Designing a minibinder for an IS30-like helix-turn-helix domain

A lysine stands out at the start of one target helix, where aspartates of the starting binder gather around its long, positively charged side chain. The target is a transposase IS30-like HTH domain-containing protein from Actinomycetes, and the binder has 91 residues.

Target sequence: MPKTIPRGAHLHGLKEAAAVVGMTPQGFIKAGTPEPDVWINDTRGWTTETLHEWQRTRPRGRRTLTDELRARILAMHEEGRSIAETAAACQVSKSTVARVRADARA

Starting binder: DLDDDDYSLVVVIYKDDNGDTLTIRFNKNGEPVEIIWGDDDDTILVIYFKKDSNGNPYFLVVIDNPNDDYPPVEQYFTDIDELLDFLKYLQ

Co-folded model of the target and the binder:
């Protein structure tokens, strides 16, 4: 489908686009980036609107955060395990581990 | 957000043994706009450099993954030492 770019629209490159959707650039690529609004010398450009629409509509996997899973995440924190180690062991995203830990701080 | 452009500078300031990096992004005026913590596969969190309605600087930490349905965490800090303590606690 052809896209039109409104006059004055700001374009995000890969790194900025990933940040807009809360991902690293490599994670953004692995998730299957939205089609760019424009290409500039082999560099992809996205508008904020395109990024937010992709973020809102993309297919998503999820794992239910049960009380048992939350408790395991927190136990590993007490053991001194890193966010990365905990995410791998519990099969959840690193941001989920960070959220659980942040919530427990309060 | 809408004032980002292709000329932003990105600097990796820390990389741990698990491959997670702490990266600062600057706008083209050389001003820091965000710090990103994460790896190639996902972002742990983003810290935004912001100013309130009076022009006072503060940090906004956002912990959210658009790939899941869990509520985001947003926390505000005006003191960088408190921000650093929070980050140390999360690790």
């Amino acid at each position: 489908m052809p896209k039109t770019i409104p006059r004055g629209a700001h374009l995000h490159g890969l790194k900025e686009a990933a940040a807009v959707v809360g991902m690293t650039p490599q994670g953004f690529i692995k998730a299957g980036t939205p089609e760019p609004d424009v290409w500039i010398n082999d560099t992809r450009g996205w508008t904020t609107e395109t990024l937010h629409e992709w973020q809102r509509t993309r297919p998503r996997g999820r794992r239910t955060l049960t009380d048992e899973l939350r408790a395991r995440i927190l136990a590993m924190h007490e053991e001194g395990r890193s966010i990365a180690e905990t995410a791998a062991a519990c099969q959840v995203s690193k941001s989920t581990v960070a959220r659980v830990r942040a919530d427990a701080r309060a | 957000d809408l004032d980002d452009d292709d000329y932003s500078l990105v600097v990796v300031i820390y990389k741990d043994d698990n491959g997670d990096t702490l990266t600062i992004r600057f706008n083209k005026n050389g001003e820091p706009v965000e710090i990103i913590w994460g790896d190639d596969d996902d972002t742990i969190l983003v810290i935004y450099f912001k100013k309130d309605s009076n022009g006072n600087p503060y940090f906004l930490v956002v912990i959210d993954n658009p790939n899941d349905d869990y509520p985001p965490v947003e926390q505000y800090f005006t003191d960088i030492d408190e921000l650093l303590d929070f980050l140390k606690y999360l690790q």

That lysine is the target's Lys94. Nearby, the binder's strands and loops meet target residues Ser95 to Arg99, while its helix lies against target Arg101, Ala102 and Arg105. All structures and binding effects described here are inferred by computation, not observed. Each mutant carries replacements in the binder and is compared with the template, the best design so far.

1. What happens with Asp69→Pro, Glu74→Tyr and Gln75→Met? Result: Predicted affinity increases, and this mutant becomes the template. Loop residue 69 gives up a salt bridge to target Arg62, and the proline only grazes target Arg60, Gly61 and Arg63. Strand residues 74 and 75 hardly reach the target. The binder repositions, and its Pro66 backbone gains a hydrogen bond to target Arg58. Proline may stiffen the loop, but no replacement can be credited alone.

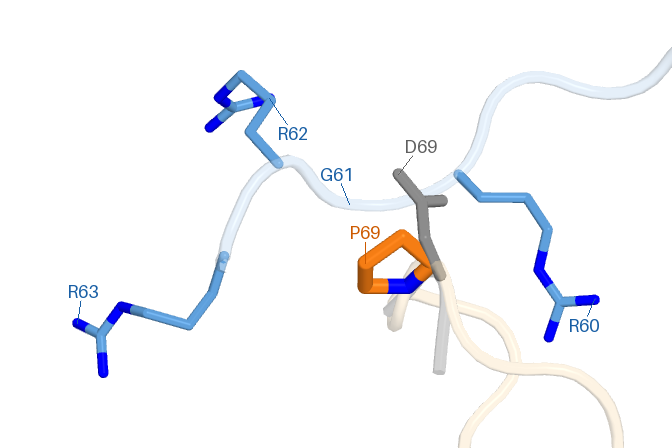
Asp69→Pro near target Arg60 to Arg63, with the old binder overlaid on the new pose, the old side chain gray, the new one orange and target residues blue. These views use one predicted model apiece and draw its polar contacts as dashes; the text counts only contacts that most of the models share.

2. How does Phe86→His fare? Result: It is predicted to destabilize the complex greatly. In the binder's helix, phenylalanine rests against target Ala102 and Arg105. Histidine adds a hydrogen bond to Arg105 but leaves Ala102, and binder Tyr89 loses hold of target Arg101. Nonpolar coverage appears to matter more here than an extra polar bond.

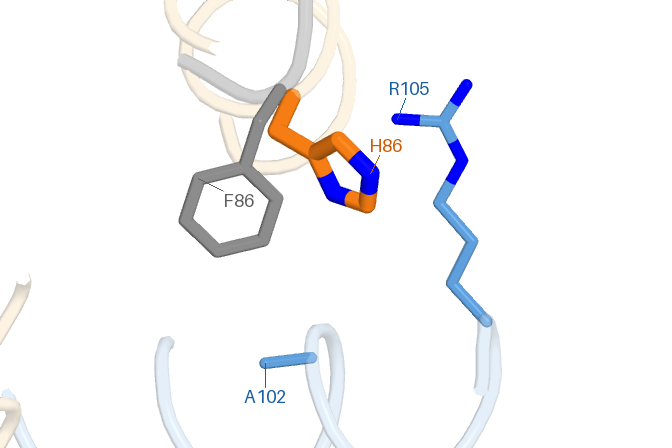
Phe86→His beside target Ala102 and Arg105.

3. What follows from Asp4→Tyr, Ile63→Phe and Phe86→Asp? Result: The mutant scores far below the template. Asp86 forms a salt bridge with target Arg105 but abandons Ala102. Strand residue 63 loses target Ser95, residue 4 was peripheral anyway, and the binder moves. Either change at the interface could be responsible.

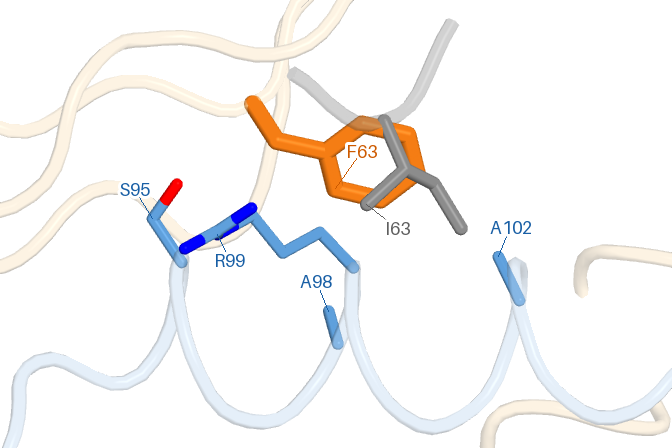
Ile63→Phe among target Ser95, Ala98, Arg99 and Ala102.

4. What do Asn18→Asp, Glu34→Gln and Asn65→Gly do? Result: Together they are predicted to stabilize the complex, giving a new template. Asp18 keeps its loop's hydrogen bond to target Ser82, though it sits near the like-charged target Glu85. Strand residue Gln34 now bonds to the backbone of target Ala19, and loop residue Gly65 trades target Ser93 and Ser95 for Arg58. As the binder resettles, its Arg25 and Ile36 also reach the region from target Glu16 to Gly22. The broader footprint may explain the gain.

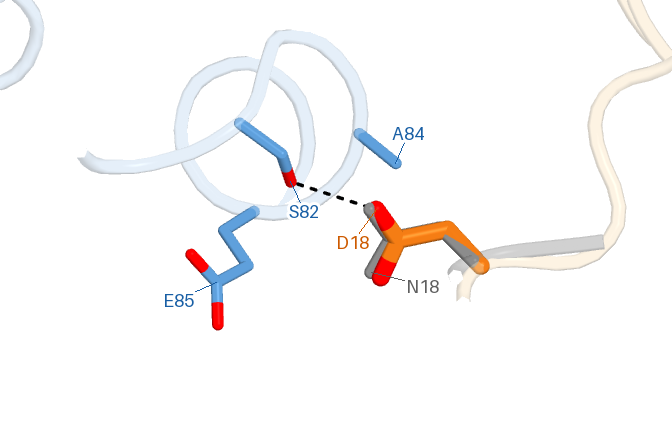
Asn18→Asp near target Ser82, Ala84 and Glu85, with the old binder overlaid on the new pose.

5. What is the effect of Ile36→Thr? Result: It is computed to be favorable and joins the template. On this strand, isoleucine touched target Ala19 and Gly22. Threonine keeps only Gly22, while binder Arg25 settles against Ala19. A smaller, more polar side chain that still suits a strand may simply fit better here.

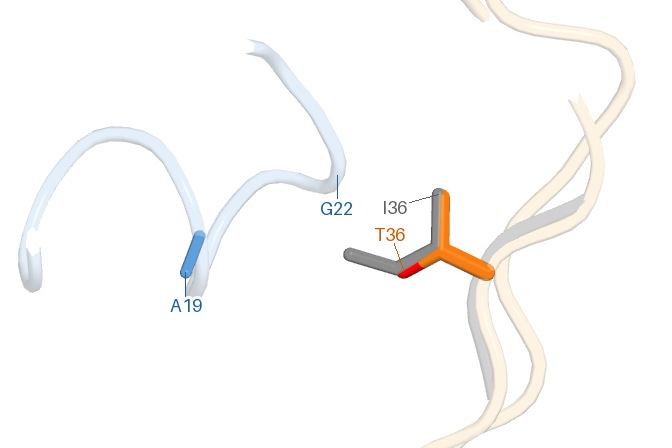
Ile36→Thr beside target Ala19 and Gly22.

6. How do Asp3→Ser, Arg25→Phe and Gln91→Leu compare? Result: Predicted affinity decreases. Residue 3 stays clear of the target, Phe25 still meets target Ala19, and the terminal Leu91 keeps its backbone bond to target Arg101. These nearly unchanged contacts do not explain the loss.

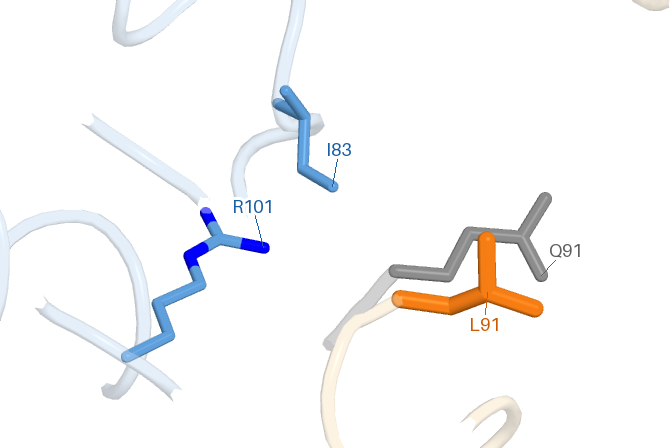
Gln91→Leu near target Ile83 and Arg101.

7. What about Asp3→Asn, Ile63→Phe and Asn67→Tyr? Result: The combination is computed to be strongly unfavorable. Residue 3 remains unengaged. Phe63 reaches target Ala102 at the expense of Ser95, and loop residue 67 loses its hydrogen bond to target Lys30. The binder shifts, giving up contacts at target Ala19 and Gly22, perhaps to accommodate the larger rings.

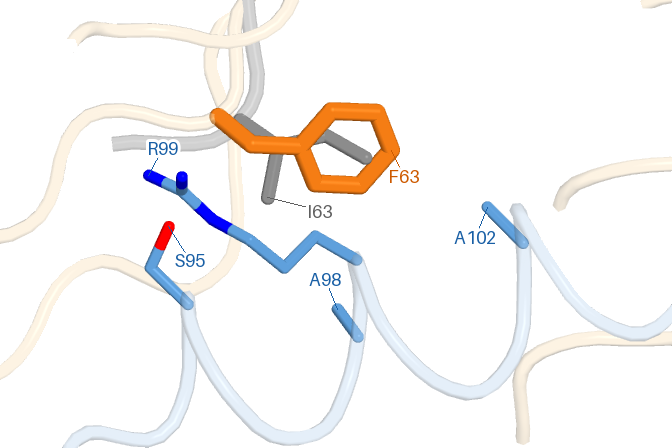
Ile63→Phe among target Ser95, Ala98, Arg99 and Ala102, with the old binder overlaid on the new pose.

8. What comes of Gln34→Ser, Pro72→Asp and Tyr89→Leu? Result: Predicted affinity decreases sharply. Ser34, shorter than glutamine, no longer reaches target Ala19 or Val20, and loop residue 72 leaves target Arg60. In the helix, Leu89 keeps its contact with target Arg105 and its backbone bond to His77 but loses Arg101. With several regions loosened and the binder displaced, the cause is ambiguous.

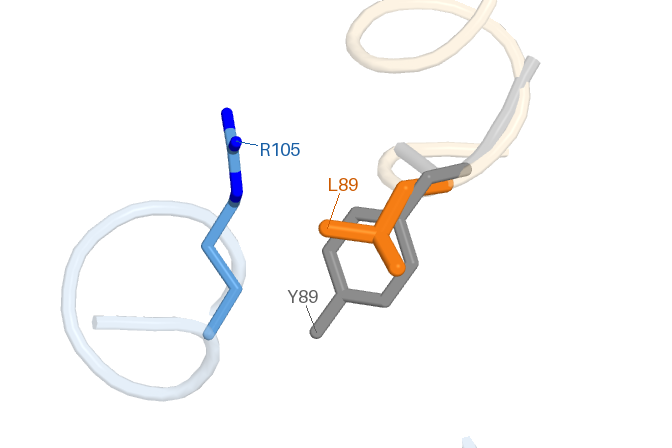
Tyr89→Leu beside target Arg105, with the old binder overlaid on the new pose.

9. Where do Thr43→Ile, Tyr48→Gln and Pro72→Tyr lead? Result: They are predicted to destabilize the complex severely. Strand residue Thr43 hydrogen-bonded to the backbone of target Gly22, which isoleucine's side chain cannot do. Tyr48, on the same strand, lay against target His52 and bonded to Val20 and Gln55, whereas glutamine holds none of them. Residue 72 again leaves target Arg60, and the binder moves. The missing hydroxyls are plausible contributors.

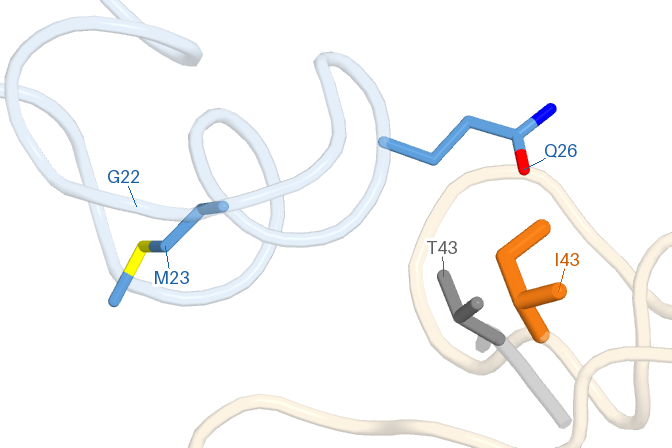
Thr43→Ile near target Gly22, Met23 and Gln26.

10. What changes with Pro66→Gly, Met75→Ser and Tyr89→Ser? Result: This mutant falls far below the template in score. Loop residue Pro66 nestled against target Met23 and Gly27, while glycine offers only a backbone bond to Arg58. Residue 75 loses a faint touch on target Ala102. Ser89 hydrogen-bonds to target Arg105 but no longer lies against the helix there. Lost nonpolar surface and a looser loop may both underlie the shifted fit.

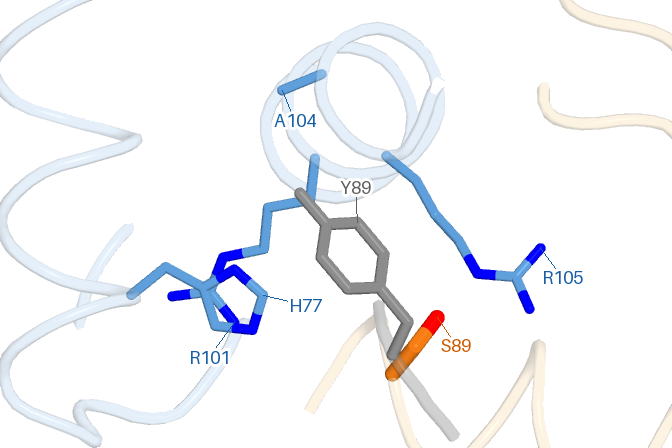
Tyr89→Ser among target His77, Arg101, Ala104 and Arg105.

11. How do Trp37→Glu, Asp85→Ala and Phe86→Leu perform? Result: A large decrease in affinity is predicted. Strand residue Trp37 covered target Ile83, a nonpolar partner that glutamate does not engage. Leu86 retains target Arg105 but misses Ala102, and residue 85 stays marginal. Removing either aromatic ring could be costly.

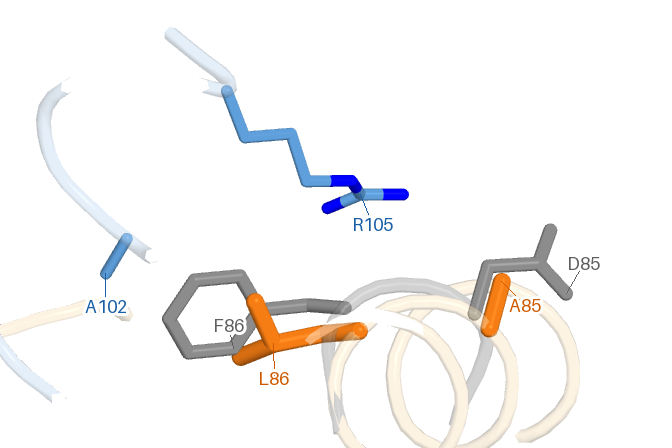
Phe86→Leu and Asp85→Ala near target Ala102 and Arg105.

12. What does Ile63→Phe do alone? Result: It is computed to be highly unfavorable. The ring again exchanges target Ser95 for Ala102, while binder Thr43 loses its backbone pairing with Ser95 and Thr36 leaves target Gly22. Phenylalanine seems too bulky to sit here without disturbing neighboring strands, which could account for much of the loss in mutants 3 and 7.

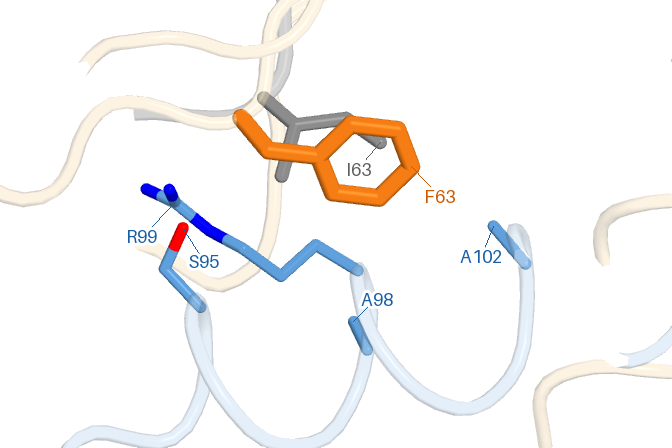
Ile63→Phe among target Ser95, Ala98, Arg99 and Ala102.

13. What is the outcome of Asp39→Glu, Tyr48→Ile and Val62→Ile? Result: The mutant scores below the template. Among these strand positions, Glu39 preserves the salt bridge to target Lys94, and residue 62 still only brushes target Gln55. Ile48 stays against target His52 but cannot hydrogen-bond to Val20 or Gln55. That is the clearest local loss, though not a proven cause.

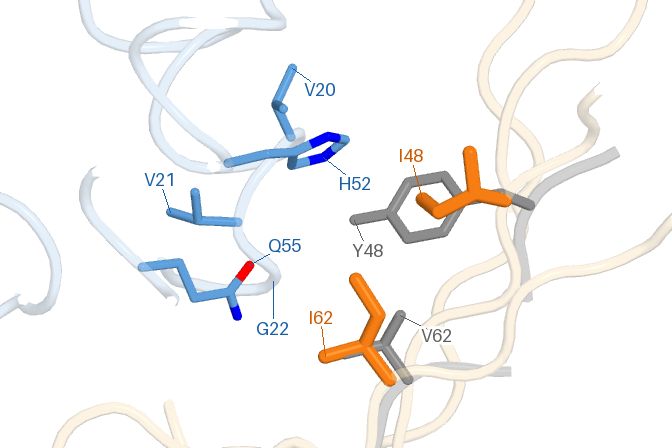
Tyr48→Ile and Val62→Ile near target Val20, His52 and Gln55.

14. What happens with Tyr48→Val, Pro72→Asp and Tyr89→Ala? Result: The set is predicted to destabilize the complex markedly. Val48 falls short of the target, Asp72 leaves target Arg60, and Ala89 keeps only a backbone bond to target His77. The binder slips from target Ala19 and Gly22, probably because several supports shrink at once.

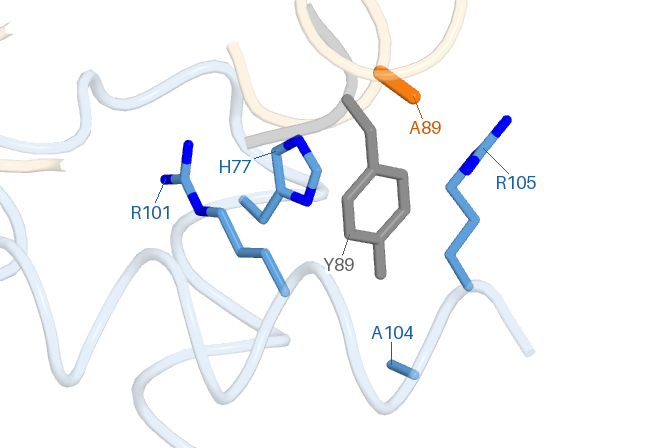
Tyr89→Ala among target His77, Arg101, Ala104 and Arg105.

15. How do Asp42→Glu, Ile44→Leu and Phe86→Leu fare? Result: Predicted affinity decreases steeply. On their strand, Glu42 keeps target Ser93 and Lys94 and adds a bond to the Ser95 backbone, while Leu44 still meets target Ile83 and Lys94. Leu86 again misses target Ala102. That loss recurs in every replacement of Phe86, making it the leading suspect.

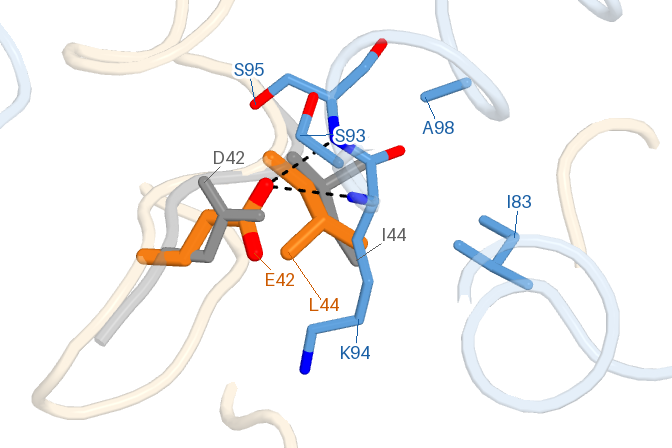
Asp42→Glu and Ile44→Leu near target Ile83, Ser93, Lys94 and Ser95.

16. What does Tyr89→Leu do alone? Result: It scores about level with the template, which is retained. Leucine keeps contact with target Arg105 and the backbone bond to His77, but drops tyrosine's other interactions, including those with target Arg101. These appear dispensable, so the loss in mutant 8 probably involves Gln34→Ser, Pro72→Asp or the combination.

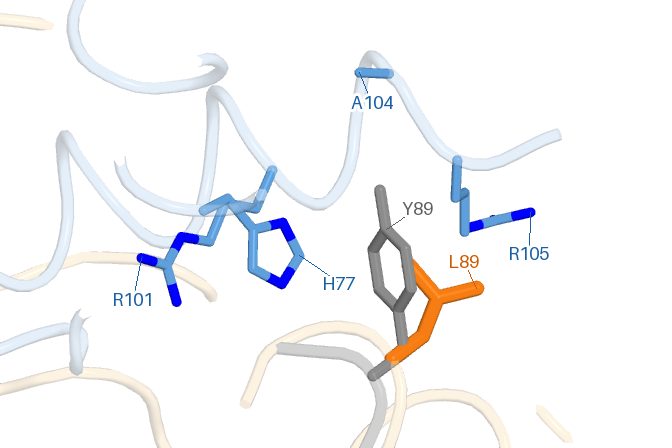
Tyr89→Leu among target His77, Arg101, Ala104 and Arg105.

17. What follows from Asp3→Thr, Pro66→Val and Leu90→Met? Result: They are computed to be very unfavorable. Residue 3 stays unengaged, Val66 keeps target Met23 and Gly27, and helix residue Met90 adds target Ala98 to Arg101 and Ala102. Elsewhere, backbone bonds from binder Thr43 to target Ser95 and from Ile63 to target Arg99 disappear. The local contacts do not explain this, although losing proline's rigidity might.

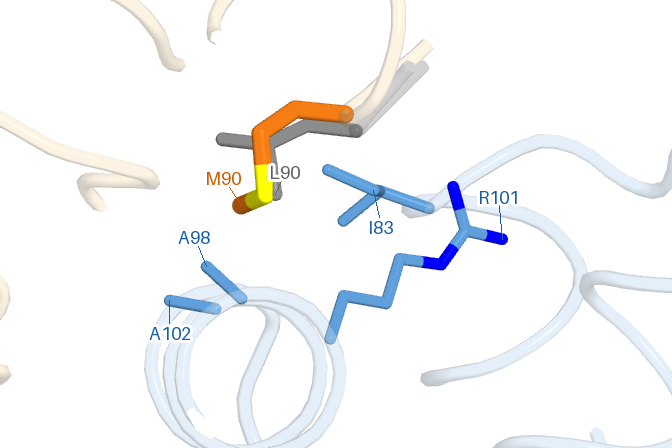
Leu90→Met among target Ile83, Ala98, Arg101 and Ala102.

The best design overall is mutant 5, which scores far above the starting binder and has a confidently predicted interface. It carries Asn18→Asp, Glu34→Gln, Ile36→Thr, Asn65→Gly, Asp69→Pro, Glu74→Tyr and Gln75→Met.

Final binder: DLDDDDYSLVVVIYKDDDGDTLTIRFNKNGEPVQITWGDDDDTILVIYFKKDSNGNPYFLVVIDGPNDPYPPVYMYFTDIDELLDFLKYLQ

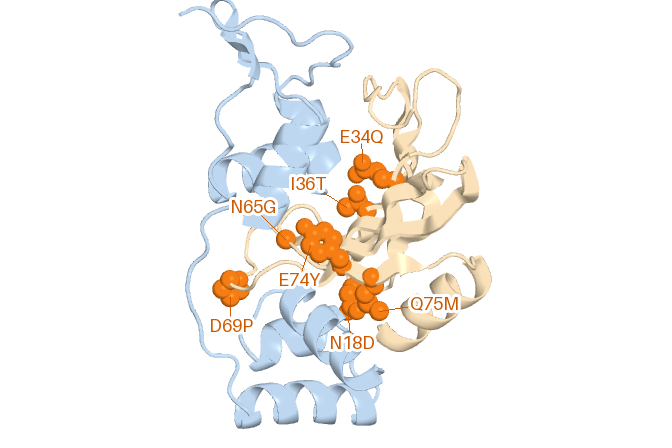
The whole final complex, with the target pale blue, the binder pale orange and side chains that differ from the start shown as orange spheres.

What does this target want from a binder? The clearest predictions favor phenylalanine at binder position 86, over target Ala102 and Arg105, isoleucine at 63, against target Ser95, Ala98 and Arg99, and threonine at 36, beside target Gly22. At 89, leucine serves about as well as tyrosine.

With less certainty, since these positions changed only in groups or not at all, the predictions favor acidic residues at 20, 39 and 42 around target Lys94, and nonpolar Trp37 and Ile44 over target Ile83. They also favor hydrogen bonds from Gln34, Thr43 and Tyr48 to the target backbone between Ala19 and Gly22, and prolines at 66, 69 and 72. They argue against a bulky ring at 63, against shrinking several interface side chains together, and against trading the nonpolar coverage at 86 for a polar bond to target Arg105.